Changes to a nanobody directed at a bacterial HEPN AbiU2-like protein

The target was a HEPN AbiU2-like domain-containing protein from Alphaproteobacteria, possibly a single domain of it. The site was a largely helical surface with a few loop residues.

Target sequence: MEKNIKDGDAEQLLPRQIRLVQSLADFQMACSAMEFICELDEDRLVTRVERRRYRCFEDTAVIAYGRAFTNANNLPLLSFKQIKISPSSDERALHERLLERRNKVIAHSDADRQRISFTTECFSLENKLVMMPRWDFDDALEFFAEREALVAWFGTLMSATSKRLFEQVQSMSEIRFVRDHSLIVSSGAEEG

Starting nanobody (VHH): QVQLQESGGGLVQAGGSLRLSCAASGSLSNVPGTGWYRQAPGKQREFVAISFGKDPTYAGSVKGRFTISRDNAKNTVYLQMNSLEPEDTAVYYCNVLKGLQSYWGQGTQVTVSA

This is the structural model for those sequences.
Amino acid sequence: MEKNIKDGDAEQLLPRQIRLVQSLADFQMACSAMEFICELDEDRLVTRVERRRYRCFEDTAVIAYGRAFTNANNLPLLSFKQIKISPSSDERALHERLLERRNKVIAHSDADRQRISFTTECFSLENKLVMMPRWDFDDALEFFAEREALVAWFGTLMSATSKRLFEQVQSMSEIRFVRDHSLIVSSGAEEG
Amino acid sequence: QVQLQESGGGLVQAGGSLRLSCAASGSLSNVPGTGWYRQAPGKQREFVAISFGKDPTYAGSVKGRFTISRDNAKNTVYLQMNSLEPEDTAVYYCNVLKGLQSYWGQGTQVTVSA
Repeated sequence: MEKNIKDGDAEQLLPRQIRLVQSLADFQMACSAMEFICELDEDRLVTRVERRRYRCFEDTAVIAYGRAFTNANNLPLLSFKQIKISPSSDERALHERLLERRNKVIAHSDADRQRISFTTECFSLENKLVMMPRWDFDDALEFFAEREALVAWFGTLMSATSKRLFEQVQSMSEIRFVRDHSLIVSSGAEEG
Repeated sequence: QVQLQESGGGLVQAGGSLRLSCAASGSLSNVPGTGWYRQAPGKQREFVAISFGKDPTYAGSVKGRFTISRDNAKNTVYLQMNSLEPEDTAVYYCNVLKGLQSYWGQGTQVTVSA
């Protein structure tokens, strides 16, 4: 079976470079998700349905962020040394909280992490006592107070990751990076 | 989707200055990279300046003479070009890196006469 489309100038990415590309995409996703949360004003009243929607954005940001720091098949973990940043103490604290939250979101078995209150109520219905379960989910956002700091932190990570990738591609042929390992496409300077 | 439009090019004498502007159609807030490239006739497009956040990097031939900056409130990227030389004559292109996407402007001509 022939190899996929081949040009003589195509270059393969090293595992470290693949991690950089994937992490940039993950940080972009995390940043976008958190920016939606930044659209909320502190004083705005939201319905419970709206709060659950923003919780989905927060969970997306946590999961995407955590992927950069999770072992994957044959890819090294992203390190702050690799992208040449020294996080401040506040940034390091945010980092640790994000990873702790990612672990809780993935595990999802600890009742404390779900923050559910459960009660029962008794009602009279058609002259019968009916015991009804009643529960409230605490859908409060874990990172609402830090939402702007997180957007700034994700921006810092995107910039640092972009810079490392820019430096590494200066000696490479102009290629379009693809994640399909069976195909490498080089199209030259299509956009200049 | 980001559309970019350069302006501020023109004819200038050697030793002069120009400021190029690049207006973006969308927000530049949290855009990780903005830059400038140039292309002289018959040559490949070459790197001039790029800023990753607030961290600029310059081509050696322009370092100390050119300054990249941006104004997020105006969604505009700037290139201040001082001590211009005839070798700086080229079409200058604005570039924005947004995640894995790269966006380019149409270019503005800069001509430096001896």

Numbering runs sequentially along each chain, without an antibody scheme. All structures and binding outcomes came from computed predictions of the interface, not from measurement.

Initially, the nanobody's Pro32 in CDR1 lay against target Met158 and Ser159. Framework Phe47 and CDR2 residues Ile50 and Phe52 met target Phe166, while Asp55 formed a salt bridge with target Lys163. Leu100 in CDR3 rested on target Val21, Leu24 and Ala25. Each trial altered only the nanobody, beginning from the running best.

Trial 1. Gly53 in CDR2, which grazed target Ser159, was changed to Ser. This was predicted to diminish binding, and the starting design was kept. No reliable pose emerged, so contacts offered no explanation.

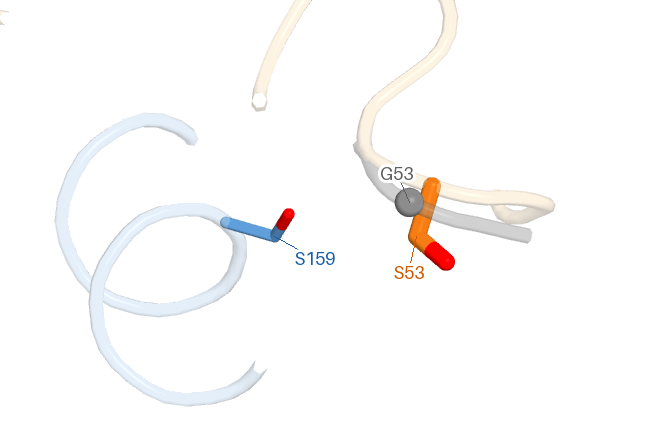
Gly53 to Ser near Ser159, with the old side chain gray, the new one orange and target residues blue. Only one of the repeated predictions is pictured each time, with dashes for its possible hydrogen bonds; the text goes by what most predictions agree on, which may be fewer bonds.

Trial 2. The changes were Pro32 to Gln and Phe52 to Trp. Pro32 touched target Met158 and Ser159, and Phe52 covered Ser162, Lys163 and Phe166. The variant was predicted to bind better and became the running best. In a shifted pose, Gln32 retained the Met158 contact and a backbone hydrogen bond to Ser159, while Trp52 kept the same partners. Its larger ring may have covered them more fully, although neither change was isolated.

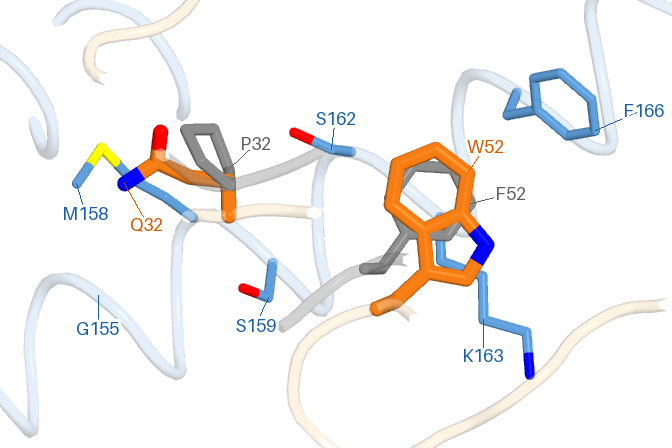
Pro32 to Gln and Phe52 to Trp, with target Met158, Ser159, Ser162, Lys163 and Phe166.

Trial 3. Val31 to Ile in CDR1 was combined with Ile50 to Val and, in CDR3, Leu97 to Ala. Ile50 rested on target Phe166, while Val31 and Leu97 only brushed Ser159 and Ser162, respectively. The predicted effect was strongly negative. The placement became uncertain, possibly because shortening two hydrophobic side chains loosened the packing.

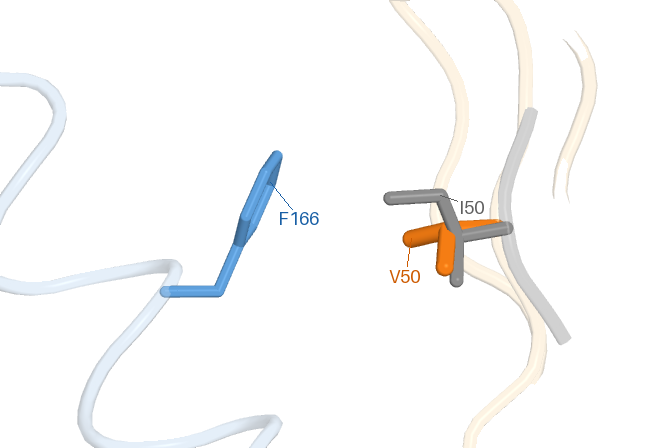
Ile50 to Val beside target Phe166, overlaid on the earlier pose.

Trial 4. This trial made Val31 to Ile, Thr57 to Glu in CDR2, and Leu100 to Tyr. Val31 and Thr57 skimmed target Ser159 and Lys163, respectively, and Leu100 now lay against Leu24 and Gln28. The variant was expected to be a much weaker binder and had no dependable pose. Tyrosine may have been too bulky there, but Ile31, shared with trial 3, was also a candidate.

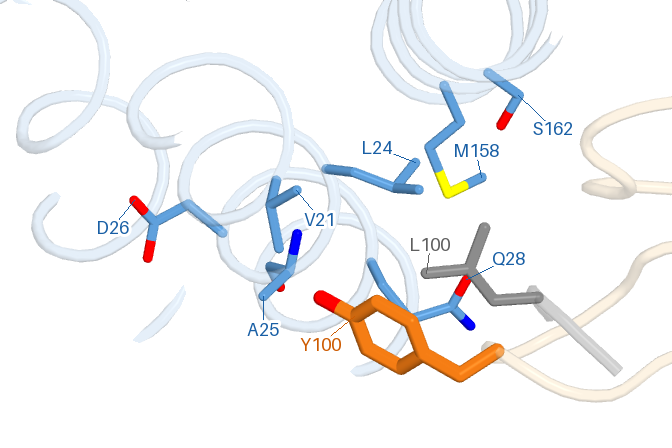
Leu100 to Tyr near target Val21, Leu24, Ala25 and Gln28.

Trial 5. The changes were Val31 to Asp, Gln32 to Phe and, in CDR3, Gly99 to Lys. Gln32 engaged target Met158 and Ser159, Val31 grazed Ser159, and Gly99 grazed Gln28. Together they were expected to reduce affinity sharply. With two new charges, an added ring and no trustworthy pose, the cause remained unclear.

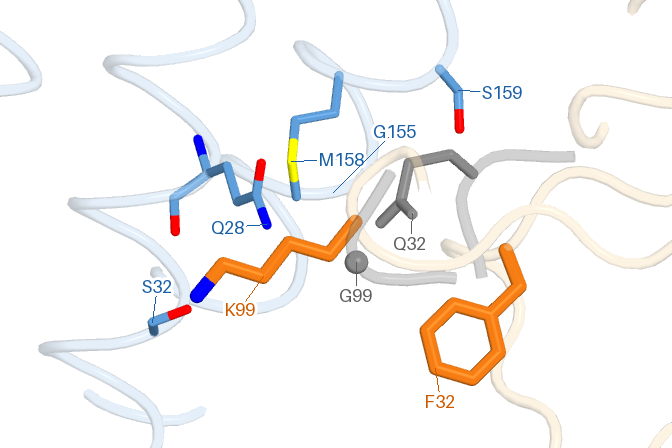
Gln32 to Phe and Gly99 to Lys near target Gln28, Met158 and Ser159, overlaid on the earlier pose.

Trial 6. Gln32 to Leu and Trp52 to Phe were joined by Thr34 to Glu in CDR1. Gln32 met target Met158 and Ser159, Trp52 covered Ser162, Lys163 and Phe166, and Thr34 had no stable partner. Binding was predicted to be far worse, with the placement unresolved. Phe52 had been tolerated in the starting design, which cast more suspicion on the other two changes.

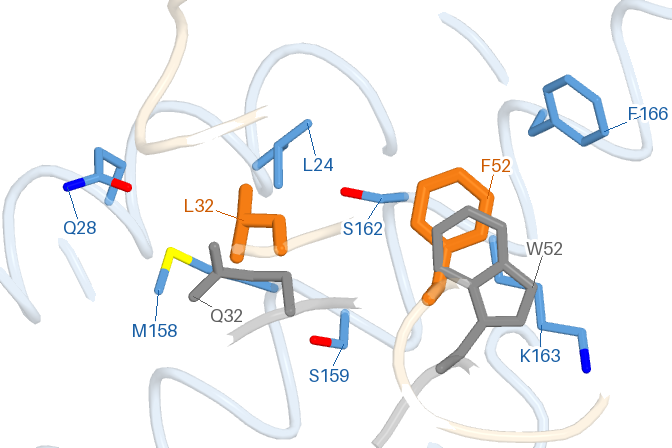
Gln32 to Leu and Trp52 to Phe, with target Met158, Ser159, Ser162, Lys163 and Phe166.

Trial 7. Asn30 to Arg in CDR1 accompanied Gln32 to Leu and Thr57 to Asp. Asn30 hydrogen-bonded to target Glu35, Gln32 contacted Met158 and Ser159, and Thr57 skimmed Lys163. The combination was predicted to diminish binding greatly, and no credible pose was found. Placing opposite charges near Glu35 and Lys163 was thus insufficient. Branched Leu32, shared with trial 6, may have fitted poorly.

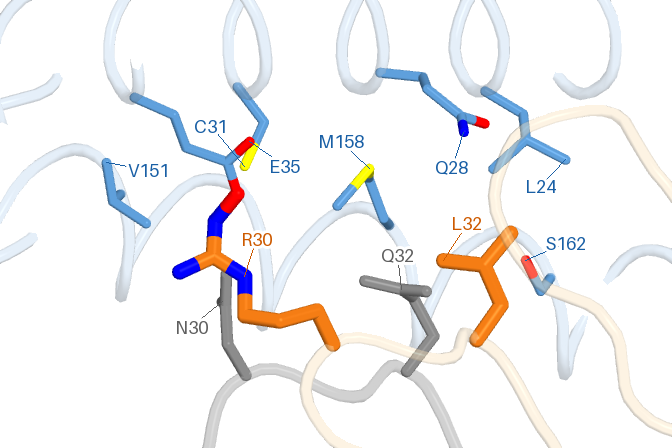
Asn30 to Arg and Gln32 to Leu near target Leu24, Gln28, Glu35 and Met158.

Trial 8. Gln32, still against target Met158 and bonded to Ser159, was changed to Met. This was predicted to boost binding and gave a new running best. Met32 touched target Leu24, Gln28 and Met158, Val31 gained a backbone hydrogen bond to Ser159, and Asn30 reached Cys31. The flexible, unbranched, nonpolar side chain probably fitted well between the target's helices.

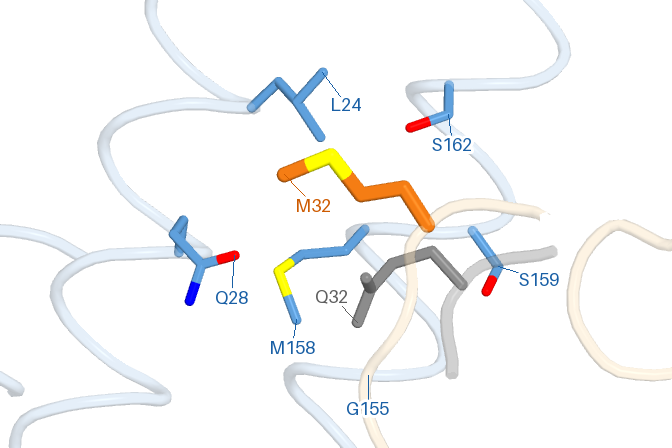
Gln32 to Met among target Leu24, Gln28, Met158 and Ser159.

Trial 9. The changes were Val31 to Ala, Met32 to Gln and Gly53 to Tyr. Val31 was hydrogen-bonded to target Ser159, Met32 touched Leu24, Gln28 and Met158, and Gly53 grazed Ser159. The predicted effect was positive, and all three were carried forward. The pose shifted, and Tyr53 lay against target Ile85, Thr156, Ser159 and Ala160, hydrogen-bonding to the Lys84 backbone and, through its own backbone, to Ser159. Gln32 resumed its earlier contacts, Ala31 only brushed Ser159, and Asp55 traded packing on Lys163 for a backbone hydrogen bond. The Asn30 contact with Cys31 and a Trp52 contact with Ser159 disappeared. The ring's added coverage plausibly outweighed these losses, although Tyr53 was never introduced alone.

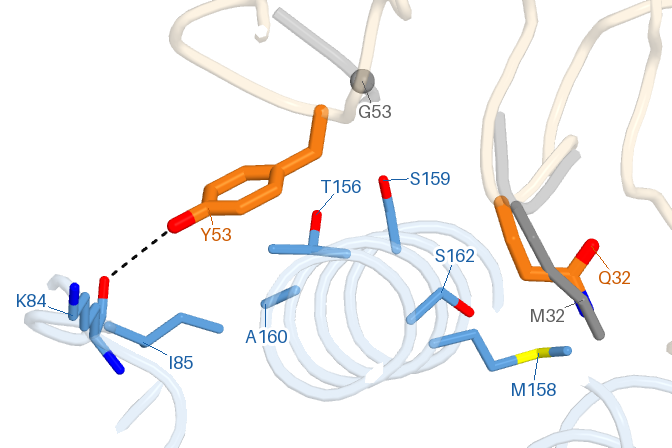
Met32 to Gln and Gly53 to Tyr, with target Lys84, Ile85, Thr156, Met158, Ser159 and Ala160.

Trial 10. Lys54 to Asn in CDR2 was paired with Gly99 to Ser. The old residues lightly touched target Lys163 and Gln28, respectively. A much weaker binder was expected, and no pose was reliable. Such marginal contacts did not explain the loss, which may have reflected altered loop shapes.

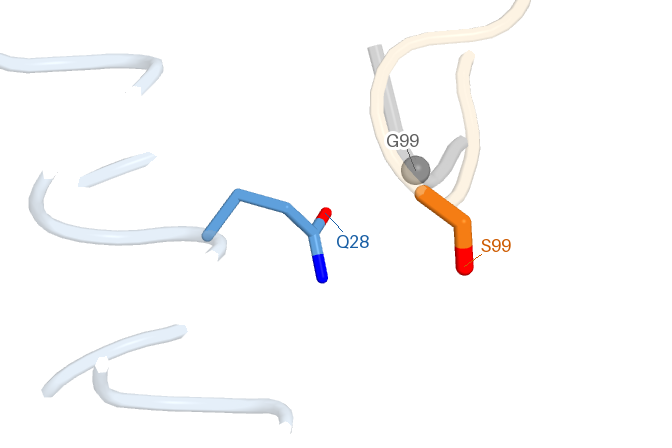
Gly99 to Ser near target Gln28, overlaid on the earlier pose.

Trial 11. Gly99, at the edge of target Gln28, was changed to Leu. The variant was predicted to bind worse and was set aside. Yet Leu99 touched Gln28, Cys31 and Met158 and made a backbone hydrogen bond to Gln28. The contacts did not account for the result, but CDR3 may have needed glycine's backbone freedom.

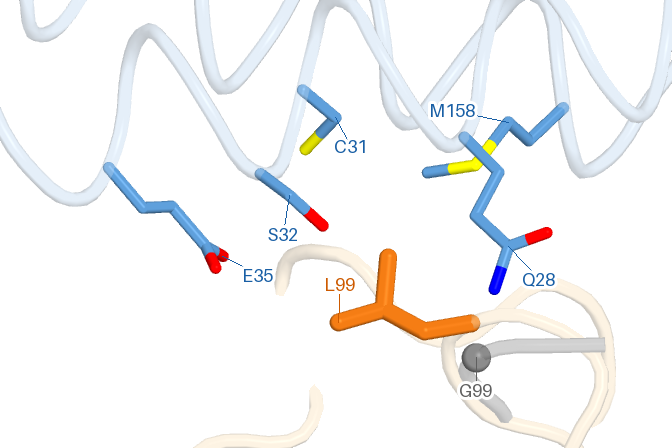
Gly99 to Leu beside target Gln28, Cys31 and Met158.

Trial 12. Tyr53 to Phe was combined with Gly99 to Lys and Ser102 to Asp in CDR3. Tyr53 bridged target Lys84 and Ile85 to the helix bearing Ser159, Gly99 grazed Gln28, and Ser102 had no lasting contact. The changes were expected to reduce affinity greatly. In a shifted pose, Phe53 kept the packing but, lacking a hydroxyl, lost the Lys84 bond. Lys99 formed a salt bridge with target Glu35, while Asn30 lost its bond there. Either loss, or the removal of glycine, could have contributed.

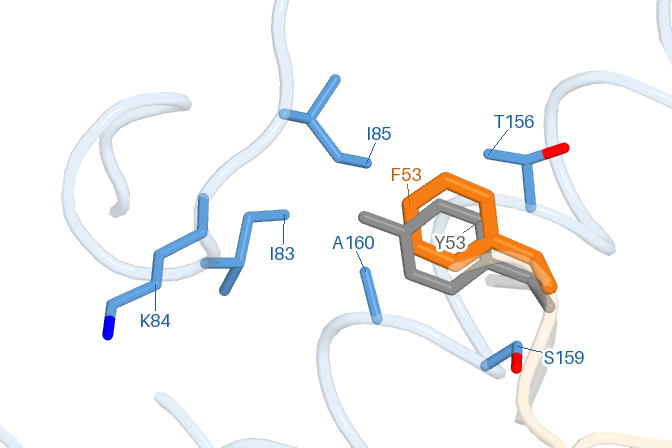
Tyr53 to Phe near target Lys84, Ile85, Thr156, Ser159 and Ala160.

Trial 13. The changes were Gln32 to Glu, Tyr53 to Met and Leu100 to Met. Gln32 met target Met158 and Ser159, Tyr53 spanned from Lys84 to Ala160, and Leu100 touched Leu24 and Gln28. The predicted effect was negative. The pose moved, with Glu32 and Met100 keeping their partners and Met100 adding Ala25. Met53 reached only Gly155 and Ser159, and Asp55 lost its bond to Lys163. Reduced coverage at position 53 was a plausible cause.

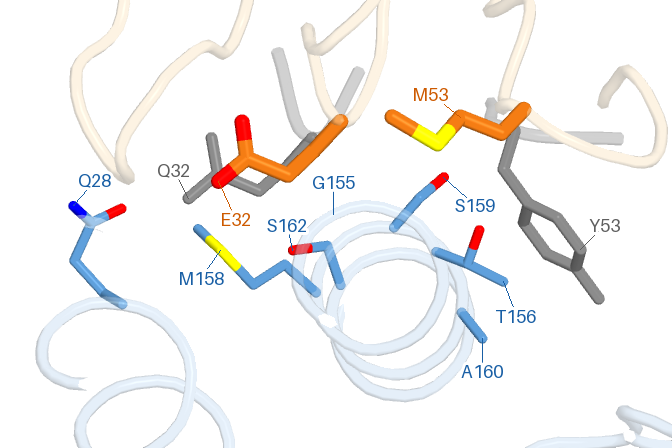
Gln32 to Glu and Tyr53 to Met, with target Gly155, Thr156, Met158, Ser159 and Ala160.

Trial 14. Ser102, which had no steady target partner, was changed to Asn. Predicted binding was essentially unchanged, and the running best stood. Asn102 likewise made no stable contact, suggesting that it lay outside the interface.

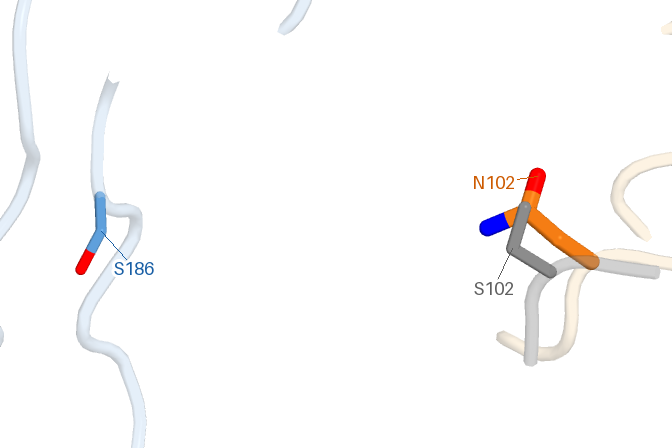
Ser102 to Asn, shown with target Ser186.

Trial 15. CDR2 received Ile50 to Leu, Lys54 to Arg and Asp55 to Met. Ile50 rested on target Phe166, Lys54 skimmed Lys163, and Asp55 made a backbone hydrogen bond to Lys163. The variant was predicted to bind far worse and could not be placed reliably. Removing an acid beside that lysine, or reshaping the Phe166 contact, may have been responsible.

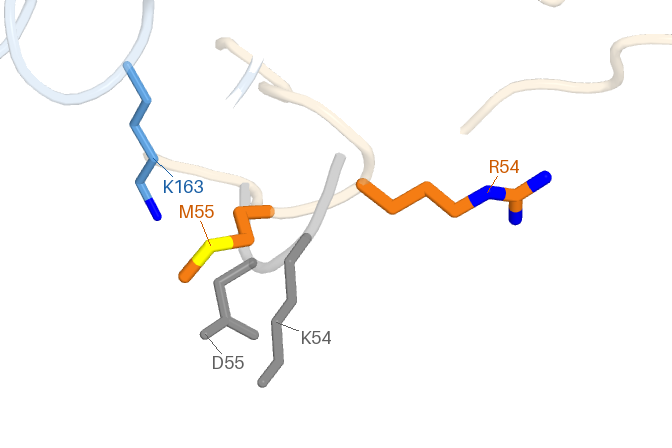
Lys54 to Arg and Asp55 to Met near target Lys163, overlaid on the earlier pose.

Trial 16. Ile50, lying against target Phe166, was changed to Arg. This was predicted to diminish binding severely and left no dependable pose. A long, charged side chain probably disrupted the hydrophobic patch around that ring.

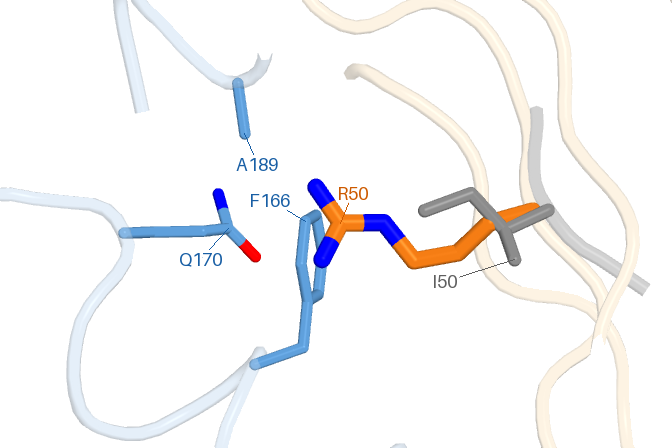
Ile50 to Arg near target Phe166 and Gln170, overlaid on the earlier pose.

Trial 17. The changes were Lys54 to Asp, Asp55 to Arg and Gly99 to Gln. Lys54 brushed target Lys163, Asp55 was hydrogen-bonded to it, and Gly99 grazed Gln28. The predicted effect was strongly negative, and the placement was uncertain. Arg55 may have repelled Lys163, although losing Gly99 was another candidate.

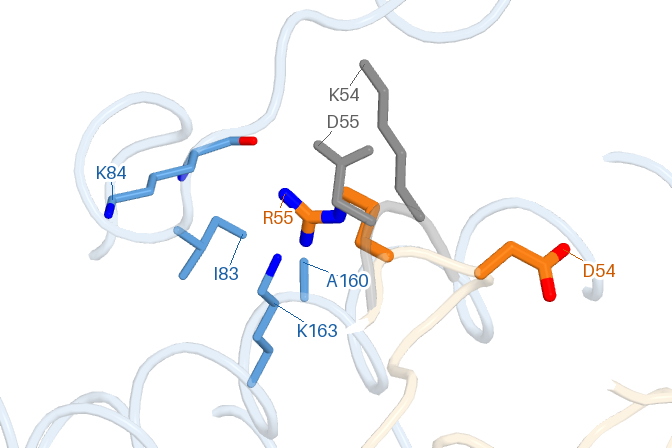
Lys54 to Asp and Asp55 to Arg near target Lys84 and Lys163, overlaid on the earlier pose.

The best design overall came from trial 9 and carried Val31 to Ala, Pro32 to Gln, Phe52 to Trp and Gly53 to Tyr. It had a confidently modelled interface and was predicted to bind far better than the start.

Final nanobody: QVQLQESGGGLVQAGGSLRLSCAASGSLSNAQGTGWYRQAPGKQREFVAISWYKDPTYAGSVKGRFTISRDNAKNTVYLQMNSLEPEDTAVYYCNVLKGLQSYWGQGTQVTVSA

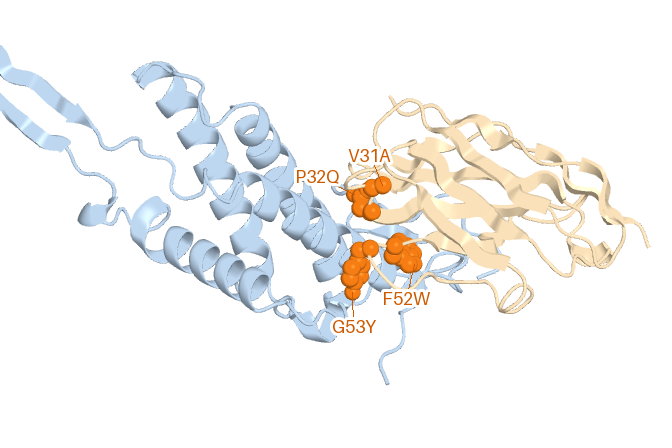
The final complex, with the target pale blue, the nanobody pale orange and side chains differing from the start as orange spheres.

For this target, the predictions favored a CDR2 with large aromatic residues: Trp52 over target Ser162, Lys163 and Phe166, and Tyr53 against Ile85 and Thr156 with its hydroxyl available to the Lys84 backbone. They also favored hydrophobic Phe47 and Ile50 on target Phe166, acidic Asp55 beside Lys163, Asn30 bonding to Glu35, and Leu100 on Leu24 and Gln28. Position 32 suited a flexible, unbranched side chain against target Met158, with Met preferred to Gln in the one direct comparison but untested alongside Tyr53.

Single changes argued against Arg at 50, Ser at 53 and Leu at 99. Combined changes, which were weaker evidence, argued against Ile at 31, Leu or Phe at 32, and replacing Lys54 or Asp55. Every variant lacking Gly99 was predicted to bind worse, even when it gained contacts, so the predictions favored keeping that glycine.